A nanobody against a Christensenella HPt domain-containing protein

Target, an HPt domain-containing protein from Christensenella (possibly one domain of it): MNREKLIAAGIDYDDGLKRMSGNEALYEKFLIKFLQDDNIHILGKSGQVDTDTVFRAVHTLKGVSATLGIKELAEACDVICKKIRAGETDYELNEVYRRYGNVAQAIEAEVK

Starting nanobody: QVQLVESGGGLVQPGGSLRLSCVASGFTASERLRFRVGWFRQAPGKEREGLSLIFLPSGSITSYSDSVKGRFTISRDNAKNTVYLQMNSLKPEDTAVYYCVATYPTAGGVLYYWGQGTQVTVSS

Predicted structure:
Amino acid sequence: MNREKLIAAGIDYDDGLKRMSGNEALYEKFLIKFLQDDNIHILGKSGQVDTDTVFRAVHTLKGVSATLGIKELAEACDVICKKIRAGETDYELNEVYRRYGNVAQAIEAEVK
Amino acid sequence: QVQLVESGGGLVQPGGSLRLSCVASGFTASERLRFRVGWFRQAPGKEREGLSLIFLPSGSITSYSDSVKGRFTISRDNAKNTVYLQMNSLKPEDTAVYYCVATYPTAGGVLYYWGQGTQVTVSS
């Protein structure tokens, strides 16, 4: 994969690679597997699923994103987690989707 | 233009089996990495019920709806761009229109694509 294109899309490649003990092939395999993350699909139904389900999905997506070096997505998820813990029910997922979409599109473009 | 074409519906006796097929096309190989494809159903007078979805490249499956768990099995054949629903031990309450559904998450949210549906009738 092209490191610079991934970084431009919001993937801290060097941080993610470090967590995979420098194994570039393994790290890039997990980036591709990230495209199959079920939590982003669960969030698509947020107005039709309970807040506990939304929280668990967002919390899981935060953790996966942080592990892969996708820091801005992890931060967007954290904002939602904090709002739900504060009892808010009118939170917006727009920033989560925007960060996800940019990262996902960049990973897809590198898979041929 | 994603296209989903269902087949395999029909009339069956209680306790019987049917296999539904869904041919999925109109997305690139790289786009397939984000698609889930699977099955919803809608019985008369009821809301649509999601049964299970499968990620095409990996074959990873979402949890089955409790109403069909242990009786229905989702699978795929990537060479044919086809997703299957094997329905065993059918009951009258399984009577519904069965829809092939694909989901695809984007920067603007999750897109849903629906097939035309195929009727399954379980009659004693």

The site is mostly helical. One stretch of the target includes Leu35, Gln36, Asp38, His41 and Gly44, and another runs from Tyr97 to Val111. All three binding loops of the nanobody (CDR1, CDR2 and CDR3) reach it. Residues are numbered sequentially along each chain, not by an antibody scheme. Every structure and binding outcome here is computed, and none is measured. Each variant is made from, and compared with, the best design so far, called the working design.

The first variant changes Gly109 to Ala in CDR3, where the glycine grazes target Tyr97. Swap in alanine and the binder ends up much weaker in the prediction. The variant has no reliable placement on the target. The loop may need a backbone shape that glycine allows, or may lack room for a methyl group.

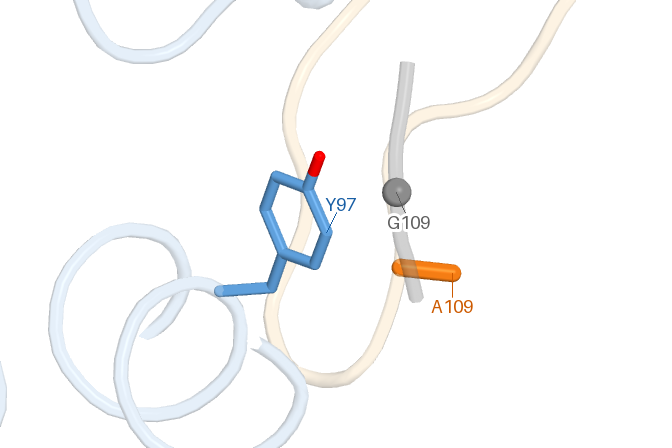
Gly109 to Ala beside target Tyr97, with the old residue gray, the new one orange and the target blue. Throughout, dashed lines are the polar contacts of just the one model drawn; only those that persist from model to model count as bonds in the text.

The next variant pairs Arg34 to Met in CDR1 with Ser58 to Thr in CDR2. Arg34 lies against target Leu35, Tyr100 and Ala104 and forms a salt bridge with target Glu108, while Ser58 hydrogen-bonds to target Gln36. Here the pair sharply lowers predicted binding. No dependable complex emerges. Losing the salt bridge is a plausible cause, though neither mutation is tested alone.

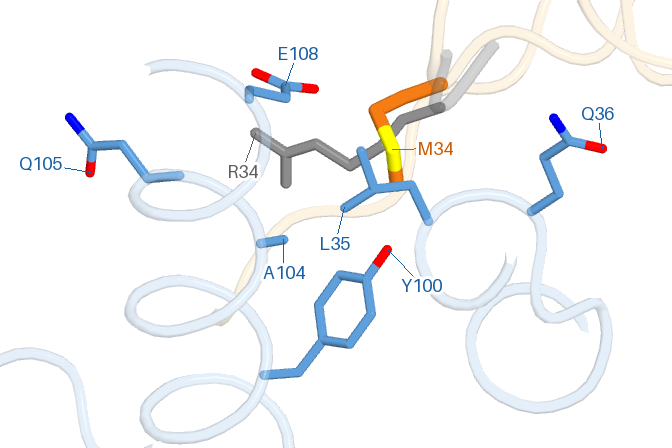
Arg34 to Met, overlaid on the earlier pose, with target Leu35, Tyr100, Ala104 and Glu108.

Ser30 to Arg and Arg34 to Trp replace two CDR1 residues that both touch target Glu108. The prediction: a far worse binder. Its position on the target is uncertain. Tryptophan, like methionine, lacks the charge of Arg34, and an arginine at position 30 apparently does not compensate.

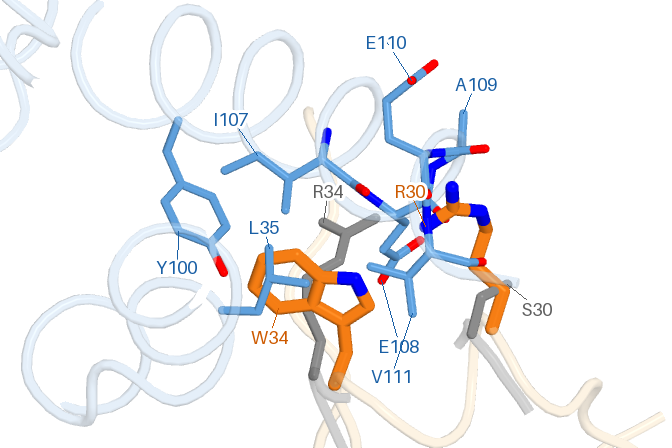
Ser30 to Arg and Arg34 to Trp, overlaid on the earlier pose, near target Leu35, Tyr100 and Glu108.

In CDR3, Ala107 to Gly comes with Val110 to Asn. Ala107 skims target Tyr97, Arg98 and Gly101, and Val110 rests on target Gly44 and Tyr97. In this binder, the pair greatly reduces modelled binding. No clear docking arrangement results. A looser loop or a polar amide in a nonpolar contact could be responsible.

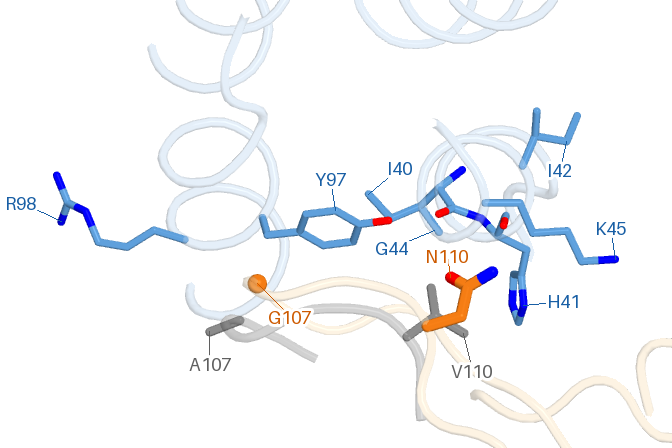
Ala107 to Gly and Val110 to Asn, overlaid on the earlier pose, near target Gly44, Tyr97 and Arg98.

Glu31 to Val in CDR1 accompanies Tyr112 to His in CDR3. Glu31 just reaches target Glu108, and Tyr112 leans on target Lys45. The computed outcome, against the working design, is about a wash. Val31 remains peripheral and His112 finds no steady partner, suggesting that neither position contributes much in this setting. The starting sequence remains the working design.

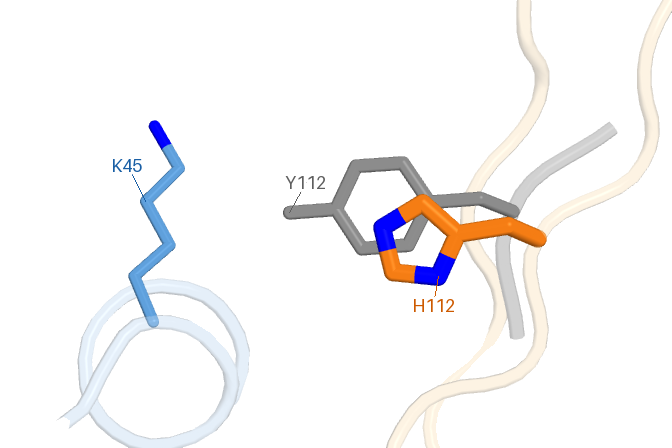
Tyr112 to His beside target Lys45.

Arg36 to His in CDR1 is combined with Phe55 to Ser in CDR2. Arg36 forms a salt bridge with target Asp38 and a hydrogen bond with target His41, while Phe55 covers target Gln36 and His41. This variant is predicted to bind far more strongly, and it becomes the working design.

His36 hydrogen-bonds to both target Asp38 and His41 and sits against the latter, while Ser55 hardly reaches the target. New hydrogen bonds join binder Ser60 to target Asp38, and the backbones of binder Glu31 and Arg34 to target Glu108 and His41, respectively. The smaller side chains may let the loops settle closer.

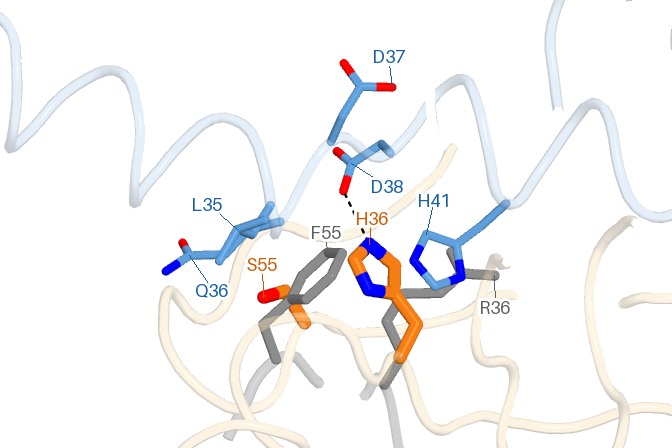
Arg36 to His and Phe55 to Ser, with target Gln36, Asp38 and His41.

His36 to Arg, alone, replaces the ring that links target Asp38 and His41. With arginine swapped back in, the modelled binder ends up much weaker. Arg36 regains its salt bridge but makes no hydrogen bond to target His41. Because Ser55 is unchanged, histidine itself matters, probably because its compact ring fits both partners.

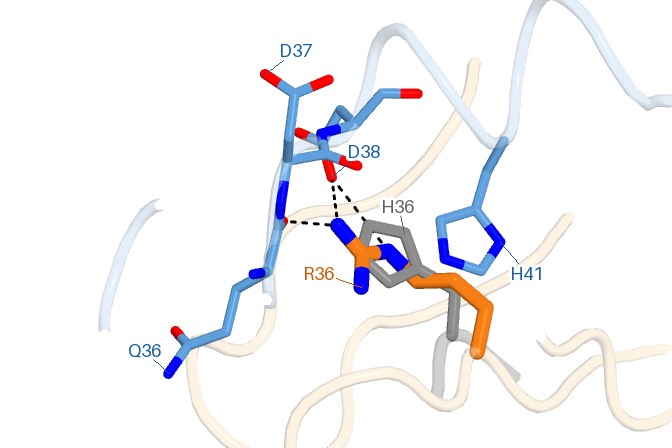
His36 to Arg, with target Gln36, Asp37, Asp38 and His41.

Ile61 to Tyr in CDR2 comes with Tyr112 to Glu. Ile61 brushes target Asp38, and Tyr112 now hydrogen-bonds to the backbone of target Gly44. Here the mutations lower predicted binding steeply. Tyr61 lies against target Asp38 and Ile42, but Glu112 has no lasting contact, and the hydrogen bond from binder His36 to target His41 disappears. Either mutation could be disturbing the fit.

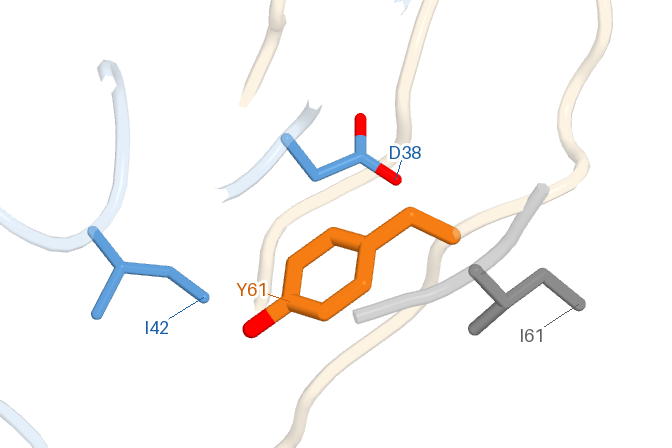
Ile61 to Tyr, with target Asp38 and Ile42.

Ser55 to Tyr enlarges a residue in only faint contact with target Gln36. The computed result: a much worse binder. It cannot be placed with confidence. Since the earlier gain involved removing phenylalanine here, an aromatic ring may crowd this spot.

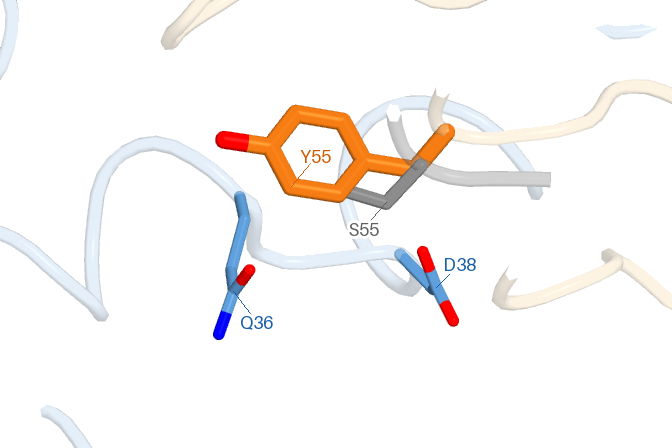
Ser55 to Tyr, with target Gln36 and Asp38.

His36 to Arg is next paired with Pro105 to Leu in CDR3. His36 links target Asp38 and His41, and Pro105 nestles among target Ile40, His41 and Tyr100. In this binder, the pair heavily reduces expected binding. No trustworthy pose results. Arginine alone is already costly, so the effect of leucine is unknown.

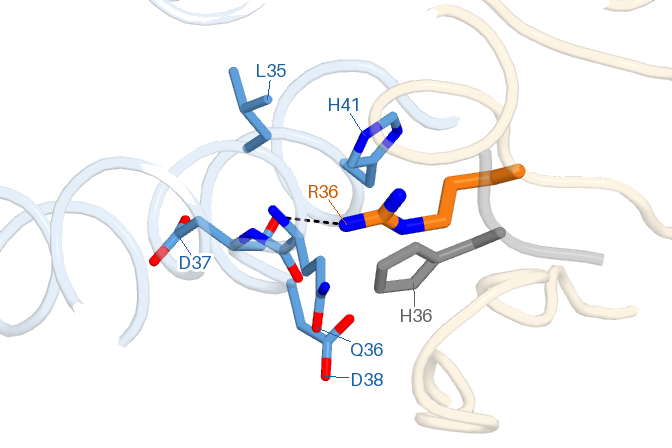
His36 to Arg, with target Leu35, Gln36, Asp38 and His41.

Glu31 to Ser is combined with Pro57 to Thr in CDR2. The Glu31 backbone hydrogen-bonds to target Glu108, and Pro57 rests on target Gln36. Relative to the working design, the predicted outcome is a gain, and both mutations are kept. Thr57 adds a hydrogen bond to target Gln36, while Ser31 only grazes target Glu108. The new hydroxyl at position 57 may help, as may removing a negative charge near the target's glutamate.

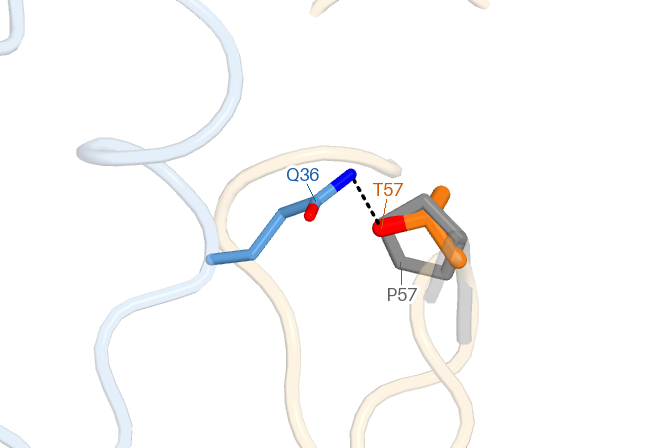
Pro57 to Thr beside target Gln36.

His36 to Gly removes the side chain that bonds to target Asp38 and His41. This variant is expected to bind far less strongly. Gly36 scarcely meets target His41, and binder Ser60 loses its bond to target Asp38. Binder Leu53 comes to touch target His41, but apparently cannot replace the polar network.

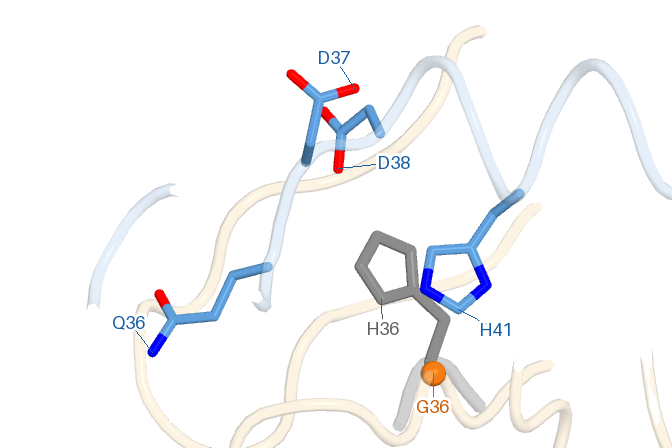
His36 to Gly, with target Gln36, Asp37, Asp38 and His41.

Ser31 to Glu and His36 to Arg restore two starting residues, replacing a serine at the edge of target Glu108 and the histidine between target Asp38 and His41. Swap in both and the binder ends up weaker in the model. Arg36 bonds to the backbone of target Gln36 and Asp37 and forms its salt bridge, but again lacks the hydrogen bond to target His41, which may explain part of the loss.

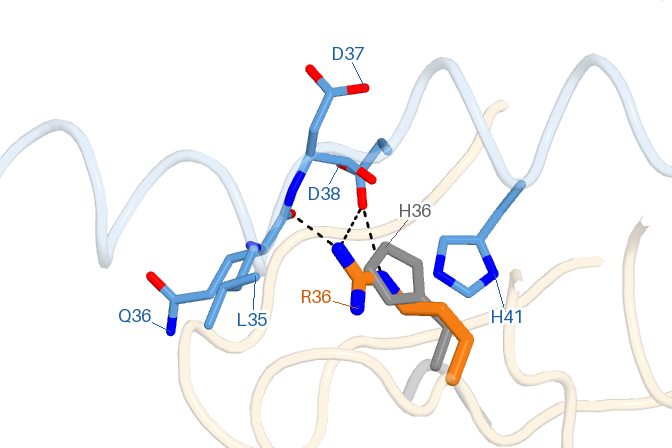
His36 to Arg among target Leu35, Gln36, Asp37, Asp38 and His41.

Tyr112 to His, now alone, replaces the tyrosine bonded to the backbone of target Gly44. Here the mutation raises predicted binding and is carried forward. His112 lies along target Lys45 and Ser46 and hydrogen-bonds to the latter's backbone, and binder framework residue Phe40 also meets target Ser46. The same mutation brought no gain alongside Val31, so its value probably depends on the surrounding sequence.

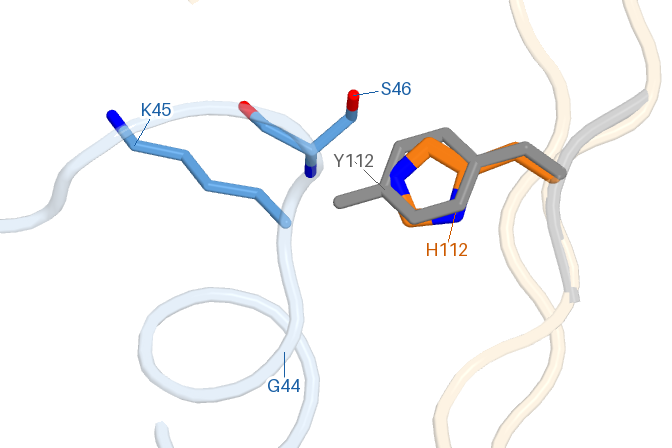
Tyr112 to His, with target Gly44, Lys45 and Ser46.

Thr57 to Val and Val110 to Phe alter residues resting on target Gln36 and Gly44, respectively. In this binder, they strongly reduce computed binding. Val57 keeps its contact, and Phe110 spreads over target Ile40, His41, Gly44 and Tyr97. However, binder Ala107 loses a backbone hydrogen bond with target Arg98, and binder His112 no longer lies along target Lys45 and Ser46. The large ring may displace the rest of CDR3, though the lost hydroxyl could also matter.

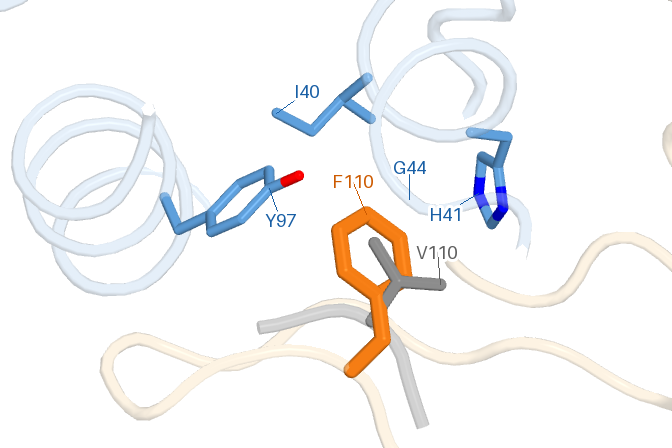
Val110 to Phe, with target Ile40, His41, Gly44 and Tyr97.

His36 to Ser shortens the side chain joining target Asp38 and His41. Compared with the working design, the modelled outcome is a large loss. Ser36 touches target His41 but bonds to neither partner, probably because it is too short to span them.

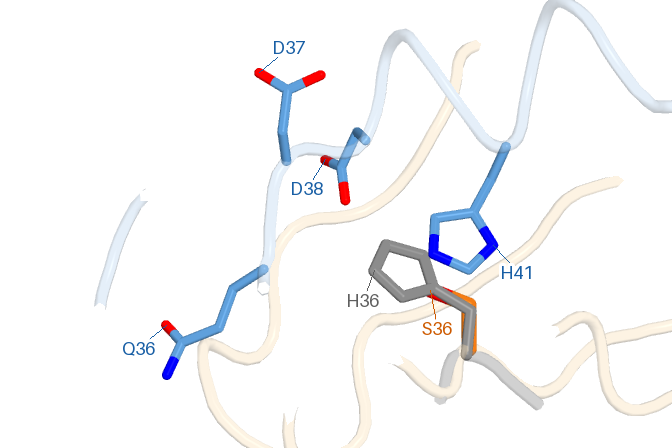
His36 to Ser, with target Gln36, Asp37, Asp38 and His41.

The best design carries Glu31 to Ser, Arg36 to His, Phe55 to Ser, Pro57 to Thr and Tyr112 to His. It is predicted to bind far better than the start, with a confidently modelled interface.

Its sequence: QVQLVESGGGLVQPGGSLRLSCVASGFTASSRLRFHVGWFRQAPGKEREGLSLISLTSGSITSYSDSVKGRFTISRDNAKNTVYLQMNSLKPEDTAVYYCVATYPTAGGVLHYWGQGTQVTVSS

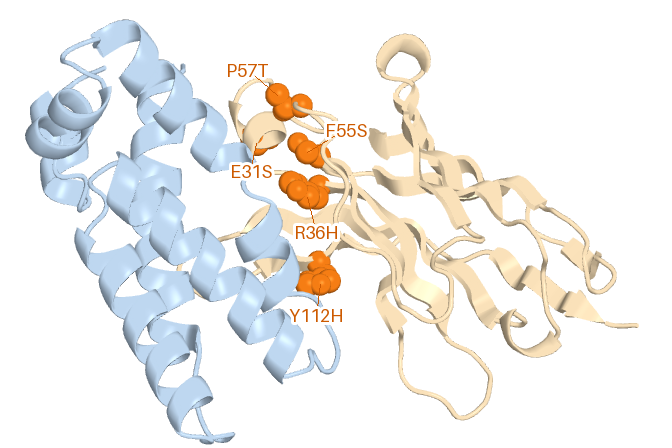
The final complex, with the target pale blue, the binder pale orange and side chains that differ from the start as orange spheres.

The predictions favor a binder organized around target Asp38 and His41. The clearest preference is for histidine at binder position 36, where it hydrogen-bonds to both, and arginine, glycine and serine all fare worse. Binder Ser60, Thr103 and Pro105 support this center. Histidine is also favored at binder position 112, against target Lys45 and Ser46, once the other retained mutations are present.

With less certainty, because most of these mutations come in pairs, the predictions favor a small residue at binder position 55, threonine at 57 beside target Gln36, serine at 31, arginine at 34 to pair with target Glu108, and a compact nonpolar residue at 110. They argue against aromatic rings at binder positions 55 and 110, and against replacing binder Gly109 with even alanine. Added contacts at one residue do not appear to help when they cost the hydrogen bonds around it.